# Mutating an antibody Fv against Hfq

The target is the RNA-binding protein Hfq from Microvirga.

Target sequence: MAAEHIPSLQDAFLHYLRENKIPVLMFLANGVRLQGYIRSFDKFSIQLARGDSSQVVFKHAISAINPEDDMQLTGPTGES

Starting Fv, with the heavy and light chains each numbered sequentially: VH: QVQLQQSGAELVRPGTSVKVSCKASGYVSKYAGMQWIKQRPGQGLEWIGVIVPAFDVIDYNANFKGKATLTADKSSSIVYMQLSSLTSDDSAVYFCARTRNFWDMAFVYWGQGTTLTVSS VL: DVVMTQTPLSLPVSLGDQASISCSSSQSILNDFGQTNLHWYLQKPGQSPKLLIYKVSNRASGVPDRFSGSGSGTYFTLKISRVEAEDLGVYFCSQYTDGPVTFGGGTKLEIK

The two are predicted to dock like this:
Amino acid sequence: MAAEHIPSLQDAFLHYLRENKIPVLMFLANGVRLQGYIRSFDKFSIQLARGDSSQVVFKHAISAINPEDDMQLTGPTGES
Amino acid sequence: QVQLQQSGAELVRPGTSVKVSCKASGYVSKYAGMQWIKQRPGQGLEWIGVIVPAFDVIDYNANFKGKATLTADKSSSIVYMQLSSLTSDDSAVYFCARTRNFWDMAFVYWGQGTTLTVSS
Amino acid sequence: DVVMTQTPLSLPVSLGDQASISCSSSQSILNDFGQTNLHWYLQKPGQSPKLLIYKVSNRASGVPDRFSGSGSGTYFTLKISRVEAEDLGVYFCSQYTDGPVTFGGGTKLEIK
Repeated sequence: MAAEHIPSLQDAFLHYLRENKIPVLMFLANGVRLQGYIRSFDKFSIQLARGDSSQVVFKHAISAINPEDDMQLTGPTGES
Repeated sequence: QVQLQQSGAELVRPGTSVKVSCKASGYVSKYAGMQWIKQRPGQGLEWIGVIVPAFDVIDYNANFKGKATLTADKSSSIVYMQLSSLTSDDSAVYFCARTRNFWDMAFVYWGQGTTLTVSS
Repeated sequence: DVVMTQTPLSLPVSLGDQASISCSSSQSILNDFGQTNLHWYLQKPGQSPKLLIYKVSNRASGVPDRFSGSGSGTYFTLKISRVEAEDLGVYFCSQYTDGPVTFGGGTKLEIK
């Protein structure tokens, strides 16, 4: 039996952010920035919560997720 | 500016172990982790693995499981790679490296390399 | 694991020439976020690799605009419009999806 599925490093990152309710800055491919925390996610999408509301963002629309507890944030395109 | 300083060259005998260090200076994301890459002459580059102390995550290339052990001293920004049961195939230059962010595994910052020579 | 195949292995040029180096992957490297993490590095003798291009076509900080990257699917190209002496060395591509990072075998750009 036996190989268990080992989550990718990206999955481990998303699990950590969700479990610890780390605030994130999410950069979308169209240049929009969203702030919130990860409430849930699956293979295709991430539910980002802000205050009393939330939205589902499809992974292919996301260019970066930066935890806000990191004092020095870096963007994937140099837009930080 | 970010700099990665590696420990010096090692000349060791087969069957022993060695521990290589990499110290980060300058400010980088704690989520970026520290990567390790092996370069043998004429063999190109091989990714060994990554340690991400913020997540308590270590991920190895399957080819290096049981050969490499990654550890970190969170208080000092130093990470270590231990190579065990050394053979001549382990003779190489070893680099530590970091990404600018977690998502793309683009290695922006590189250590100077540590040359390991395994000689009988 | 994804195998990256670089061509040519050696590329002799004269200064001022245009150069083109290609990299192909054994399978699609499009990740769940719709991104293609295909990167290019230059390594000069005795030095660490230096990132040139990330995510197919984005120049890293400080990289001159004579370097450009392109491609999609499983085939990718690095072009240098006018080769200068500082461009000589070994070029590597790399990829990341959900398994180990893997590198191409390298292309040596050298003087004819």

All structures and mutation effects described here come from computer predictions, and none has been measured.

## 1. Light Y54R

Light Y54, a framework residue, packs against target P76 and T77. The mutation replaces its ring with a long, positively charged side chain.

The bottom line on Y54R is that predicted binding is unaffected. The arginine finds no stable partner, which suggests that the tyrosine's packing contributes little. The starting design remains the current lead.

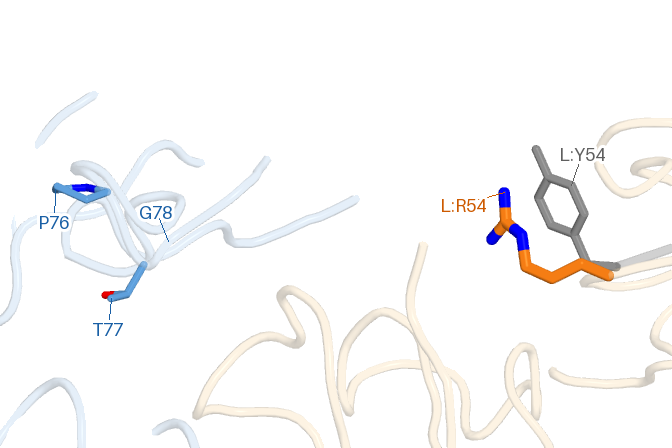
Light Y54R is shown with target P76, T77 and G78, with the old side chain in gray, the new one in orange and target residues in blue. Throughout, dashed lines are the polar contacts of just the one model drawn; the text goes by what most predictions agree on, which may be fewer bonds.

## 2. Heavy W103E

Heavy W103, in CDR-H3, packs against target Q10 and F13 and hydrogen bonds to Q10 through its backbone.

Computed binding places W103E level with the current lead, which stays. The glutamate only grazes target I65, while light D32 gains a salt bridge to target K59. The large ring appears dispensable, although the new bridge may offset its loss.

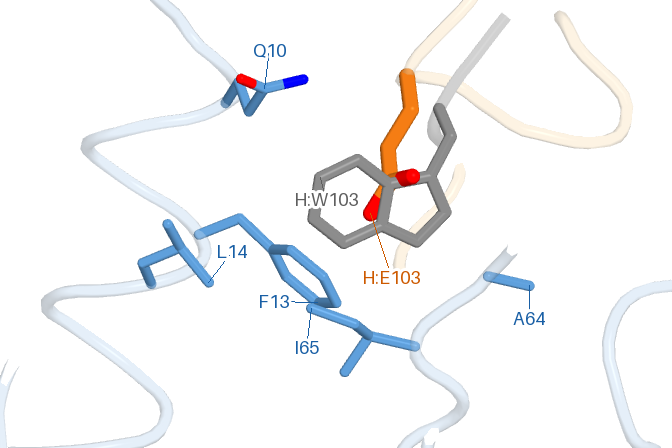
Heavy W103E is shown with target Q10, F13, L14, A64 and I65.

## 3. Heavy W103F + light D32E

Heavy W103, lying against target Q10 and F13, becomes a smaller aromatic. Light D32 in CDR-L1, salt-bridged to target K43, grows by one carbon.

The pair renders the binder neither more nor less potent in the prediction, and is set aside. Heavy F103 keeps the tryptophan's contacts and adds target I65, while heavy N101 meets target L73. Light E32 pairs with target K59 but also approaches the like charge of target D11, so gains and costs may cancel.

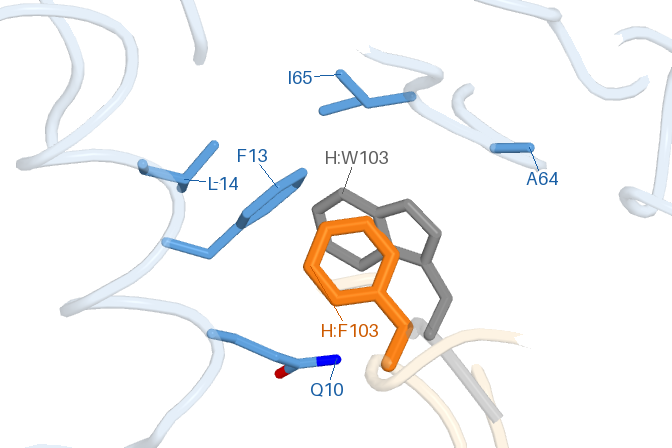
Heavy W103F is shown with target Q10, F13, L14, A64 and I65.

## 4. Heavy Y31F + light F33V

Heavy Y31, in CDR-H1, packs against target F13, Y16, P67, D69 and D70 and hydrogen bonds to D69. Light F33, in CDR-L1, rests on target Q10, I46, K59 and I62.

All told, this mutant is predicted to bind more weakly, and it is dropped. Its placement on the target is too uncertain for contacts to be read. Losing the tyrosine hydroxyl or the phenylalanine ring could each be responsible.

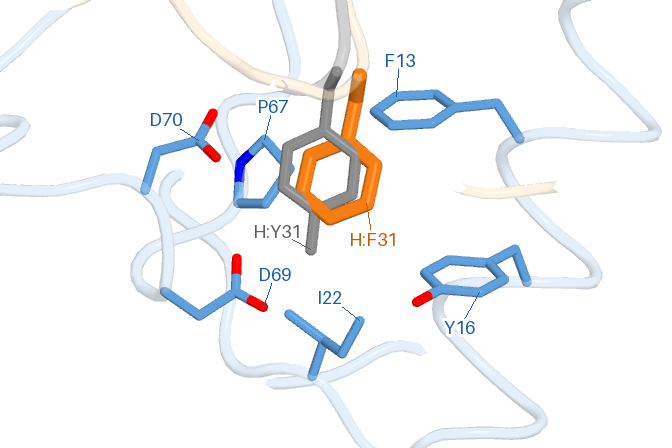
Heavy Y31F is shown with target F13, Y16, I22, P67, D69 and D70.

## 5. Heavy K30Y + heavy F55I

Heavy K30, in CDR-H1, forms a salt bridge with target D69. Heavy F55, in CDR-H2, packs against F13 and Y16 on a target helix.

The bottom line on this pair is improved predicted binding, and it becomes the current lead. Heavy Y30 gives up the salt bridge but packs against target D70 and bonds to it through its backbone. Heavy I55 keeps both aromatic partners, and light D32 gains a bridge to target K59. A compact branched side chain may fit the helix well, but the two mutations cannot be credited separately.

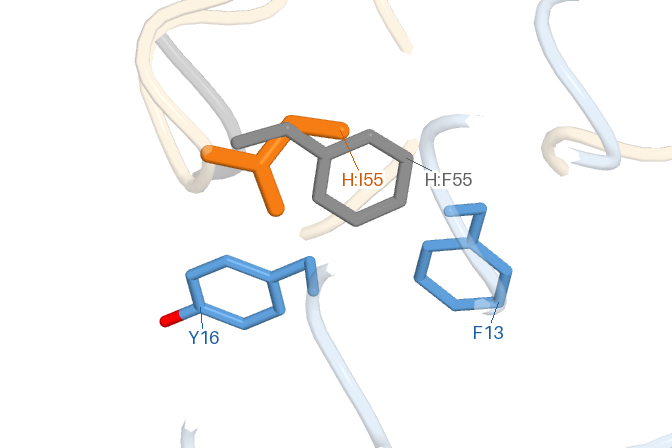
Heavy F55I is shown with target F13 and Y16.

## 6. Heavy S29L + heavy A54P

Heavy S29, in CDR-H1, hydrogen bonds to target D70. Heavy A54, in CDR-H2, makes only marginal contact with target Y16.

Computed binding places S29L + A54P below the current lead, so neither is kept. Heavy L29 packs against D70 without the hydrogen bond, and heavy P54 still only brushes Y16. The binder shifts, and light D32 loses its bridge to target K59. Leucine is a poor partner for a carboxylate and proline restricts the backbone, so either could explain the decline.

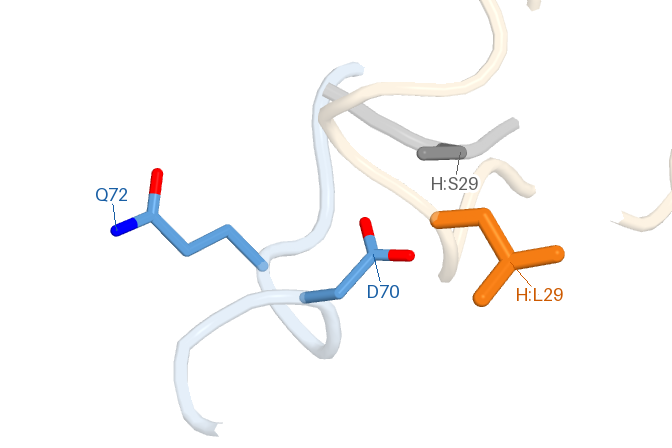
Heavy S29L is shown with target D70 and Q72.

## 7. Heavy Y30K + heavy W103Q

Heavy Y30, which lies against target D70, reverts to lysine. In the current lead, heavy W103 packs against target Q10, F13, L14 and I65, with hydrogen bonds to Q10 and the I65 backbone.

Y30K + W103Q renders the binder more potent in the prediction. Heavy K30 regains its bridge to target D69, and heavy Q103 keeps the F13 packing and the bond to I65. Heavy Y27 now bonds to target D70 and heavy Y31 reaches target L17, while heavy I55 loses target F13 and light Y96 loses a bond to the target L9 backbone.

Glutamine plausibly satisfies the I65 backbone with less bulk, though the restored lysine may also contribute. This mutant becomes the current lead, carrying heavy F55I + W103Q relative to the start.

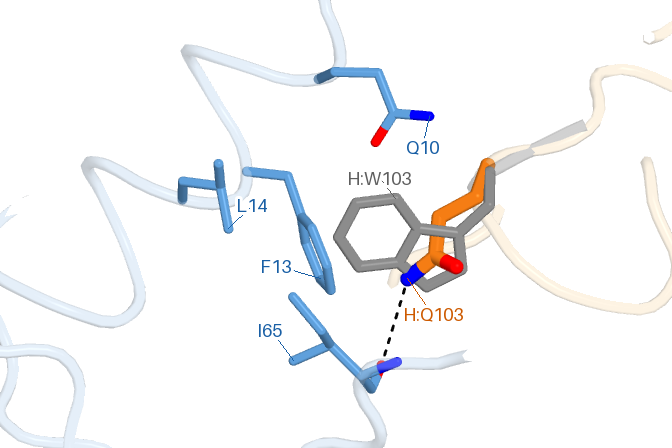
Heavy W103Q is shown with target Q10, F13, L14 and I65.

## 8. Heavy Y27R

Heavy Y27, in CDR-H1, hydrogen bonds to target D70 in the current lead.

All told, the Y27R mutant is predicted to bind no differently, and the tyrosine stays. The arginine forms no salt bridge with D70 and just skims target L73, while heavy Q103 loses its packing on target F13. The tyrosine's bond seems to matter little.

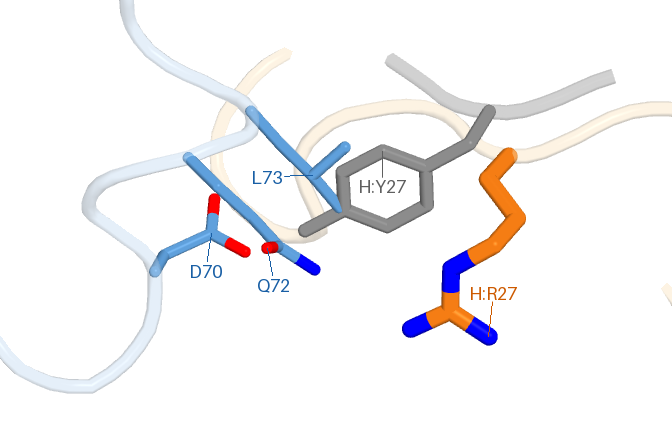
Heavy Y27R is shown with target D70, Q72 and L73.

## 9. Heavy S29P + heavy Y31L

Heavy S29 hydrogen bonds to target D70. Heavy Y31 bonds to target D69 and packs against target F13, Y16, L17, P67, D69 and D70.

The bottom line on this pair is much poorer predicted binding, and it is discarded. Heavy P29 hardly reaches D70. Heavy L31 keeps F13 and Y16 and makes a backbone bond to D70, but loses the other packing and the D69 bond. Leucine probably cannot span both the hydrophobic helix face and the acidic loop, and the proline may add to the cost.

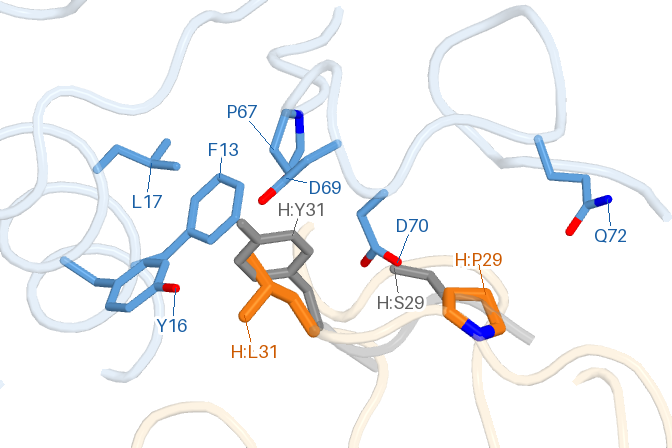
Heavy S29P + Y31L is shown with target F13, Y16, L17, P67, D69, D70 and Q72.

## 10. Heavy Y31S + light F33V

Heavy Y31 reaches from target F13 and Y16 to D69, and light F33 packs against target I46, K59 and I62. Both rings give way to small side chains.

Computed binding places this mutant far below the current lead, and it is dropped. No reliable bound arrangement emerges. Serine retains a hydroxyl but lacks tyrosine's reach, and valine offers less surface than phenylalanine, so both sites may suffer.

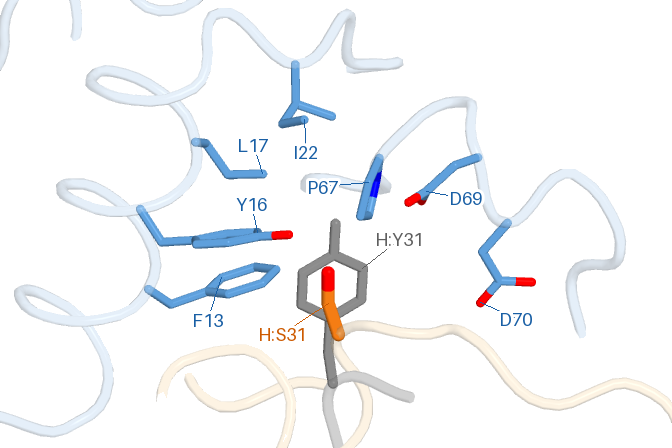
Heavy Y31S is shown with target F13, Y16, L17, I22, P67, D69 and D70.

## 11. Heavy Y31H

Heavy Y31, with its broad packing and its bond to target D69, now changes alone to a smaller, more polar ring.

Y31H renders the binder far less potent in the prediction, so the tyrosine stays. The model cannot place the mutant with confidence, but this single mutation shows that position 31 matters in its own right. The site likely needs both a large ring and a hydroxyl at its tip, which fits the results with phenylalanine, leucine and serine.

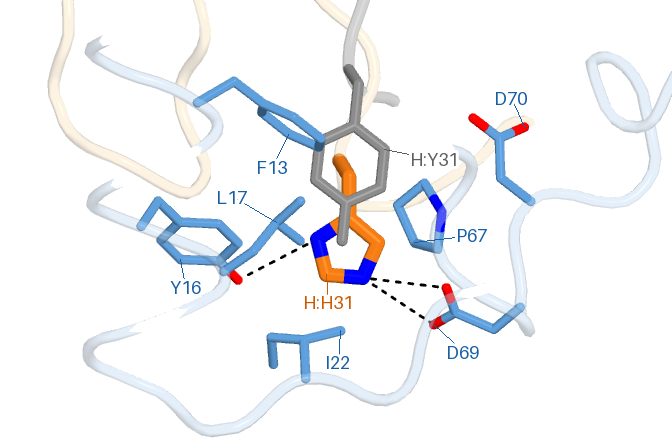
Heavy Y31H is shown with target F13, Y16, L17, I22, P67, D69 and D70.

## 12. Heavy A54V

Heavy A54 sits at the very edge of contact with target Y16, and valine adds two methyl groups.

All told, the A54V mutant is expected to bind no differently, and it is not kept. The valine still only grazes Y16, so its extra bulk apparently fills nothing useful. Heavy K30 engages target D69 more extensively, while heavy Y31 loses target L17 and heavy Q103 loses target F13.

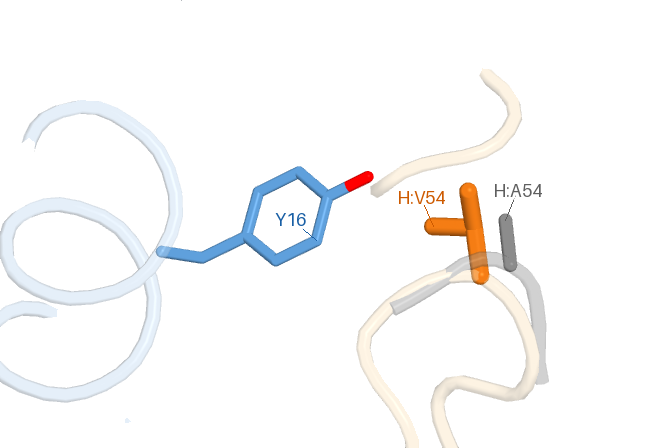
Heavy A54V is shown with target Y16.

## 13. Heavy F102I

Heavy F102, in CDR-H3, packs against L9 and F13 on the target helix.

The bottom line on F102I is improved predicted binding. The isoleucine keeps both contacts and adds a backbone hydrogen bond to target Q10. Light Y96 also bonds to Q10, while heavy Y27 loses its bond to target D70. The smaller side chain may let the loop settle closer while staying hydrophobic. F102I joins heavy F55I + W103Q in the current lead.

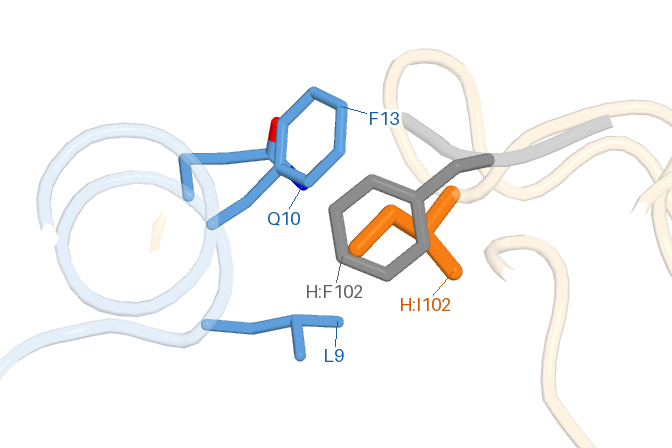
Heavy F102I is shown with target L9, Q10 and F13.

## 14. Light D32E

Light D32 forms a salt bridge with target K43, and this time it is lengthened alone.

Computed binding places D32E level with the current lead, so the aspartate stays. As in mutant 3, the glutamate packs and pairs with target K59 while nearing target D11. Trading one lysine for another beside a like charge seems to bring no net benefit.

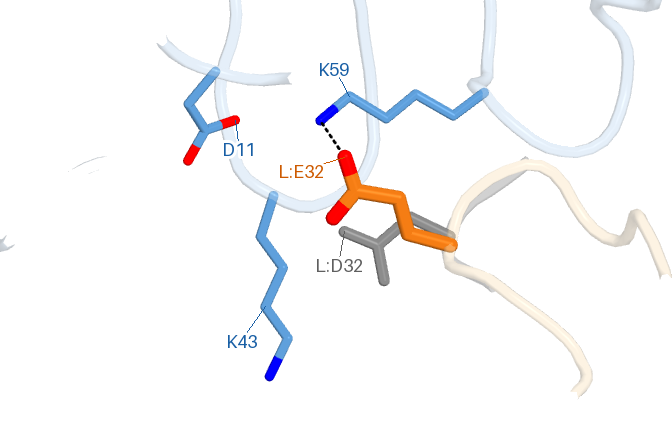
Light D32E is shown with target D11, K43 and K59.

## 15. Heavy I55M + light F33I

In the current lead, heavy I55 packs against target F13 and Y16, and light F33 against target I46, K59, I62 and I65.

The pair renders the binder much less potent in the prediction and is discarded. Heavy M55 keeps both partners, but light I33 retains only K59. The binder shifts, breaking the bonds from heavy I102 to target Q10 and from heavy Q103 to target I65, and pulling heavy V57 off target A12. New contacts from heavy A54 to target Y16 and light D32 to target K43 evidently do not compensate. Losing the ring's hydrophobic packing is the likelier cause, though the methionine cannot be excluded.

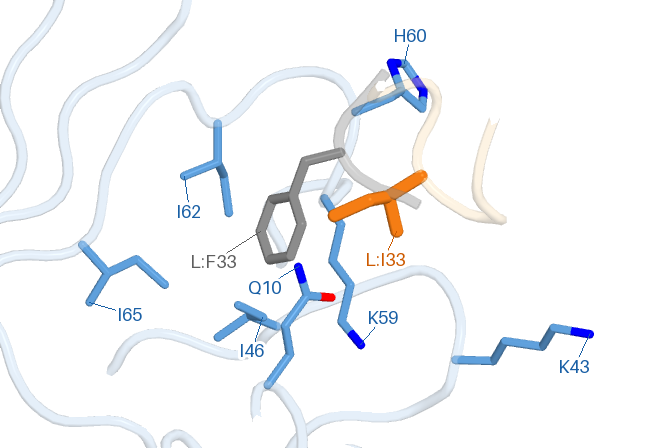
Light F33I is shown with target Q10, K43, I46, K59, H60, I62 and I65.

## 16. Light Y54K + light D98I

Light Y54 has no stable target contact in the current lead, and light D98, in CDR-L3, only brushes target S8.

All told, this mutant is predicted to bind more weakly, and it is dropped. Light K54 gains a salt bridge to target E79 and a bond to the G78 backbone, while light I98 stays marginal. Heavy I102 and light Y96 lose their bonds to target Q10, and heavy V57 leaves target A12. Bonds form instead from heavy Q103 to Q10 and from light Y96 to the target L9 backbone. A new bridge at the edge may not repay this central rearrangement, and either mutation could be its source.

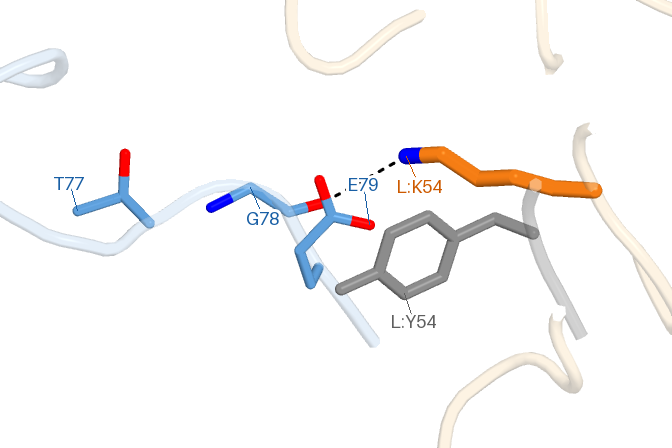
Light Y54K is shown with target T77, G78 and E79.

## 17. Heavy K30S + heavy R100K

Heavy K30 forms a salt bridge with target D69 and a backbone bond to D70. Heavy R100, in CDR-H3, packs against target E79.

The bottom line on this pair is that predicted binding is unaffected, and the current lead stands. Heavy S30 scarcely contacts D70, and heavy K100 packs against target G78. The D69 salt bridge appears optional, consistent with the tolerance for tyrosine at this position in mutant 5.

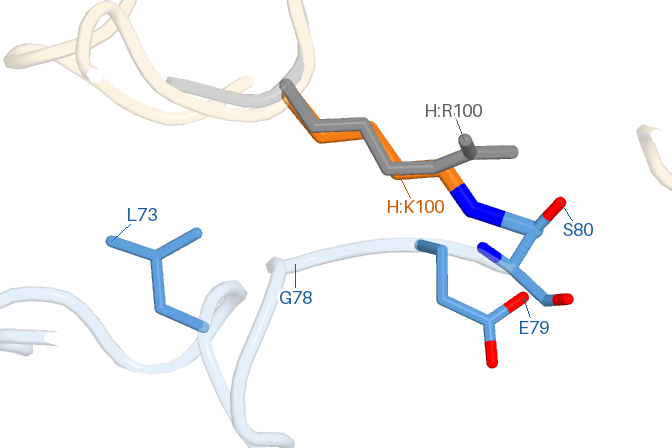
Heavy R100K is shown with target L73, G78, E79 and S80.

## The final design

The best design is mutant 13, which carries heavy F55I + F102I + W103Q. It is predicted to bind far better than the starting Fv, and its modelled interface is moderately confident.

Final sequence: VH: QVQLQQSGAELVRPGTSVKVSCKASGYVSKYAGMQWIKQRPGQGLEWIGVIVPAIDVIDYNANFKGKATLTADKSSSIVYMQLSSLTSDDSAVYFCARTRNIQDMAFVYWGQGTTLTVSS VL: DVVMTQTPLSLPVSLGDQASISCSSSQSILNDFGQTNLHWYLQKPGQSPKLLIYKVSNRASGVPDRFSGSGSGTYFTLKISRVEAEDLGVYFCSQYTDGPVTFGGGTKLEIK

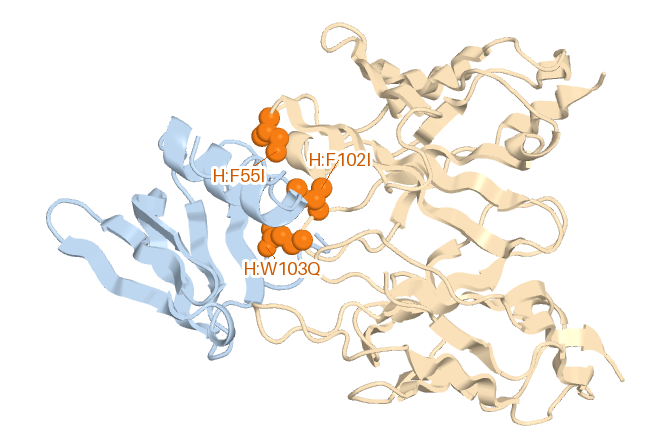
The whole final complex is shown with the target in pale blue, the binder in pale orange and the side chains that differ from the start as orange spheres.

## What this target wants from a binder

The predictions favor tyrosine at heavy 31, linking target F13 and Y16 to P67, D69 and D70. They also favor phenylalanine at light 33, against target I46, K59, I62 and I65, although that position is never changed alone.

Along the target helix, they favor compact hydrophobic side chains: isoleucine at heavy 102 against L9 and F13 and, less certainly, at heavy 55 against F13 and Y16. Heavy V50, V57 and M105 complete this packing on target L9 and A12. Heavy 103 tolerates varied side chains, and the best design uses glutamine to bond to the target I65 backbone. Hydrogen bonds from heavy I102 and light Y96 to target Q10 accompany the final gain.

Heavy 27, 30 and 100 and light 32 appear more forgiving, and a new salt bridge does not by itself signal better predicted binding. The predictions argue against replacing heavy Y31 or shrinking light F33. On evidence from paired mutations only, they also caution against giving up the heavy S29 bond to target D70 or disturbing the bonds around target Q10.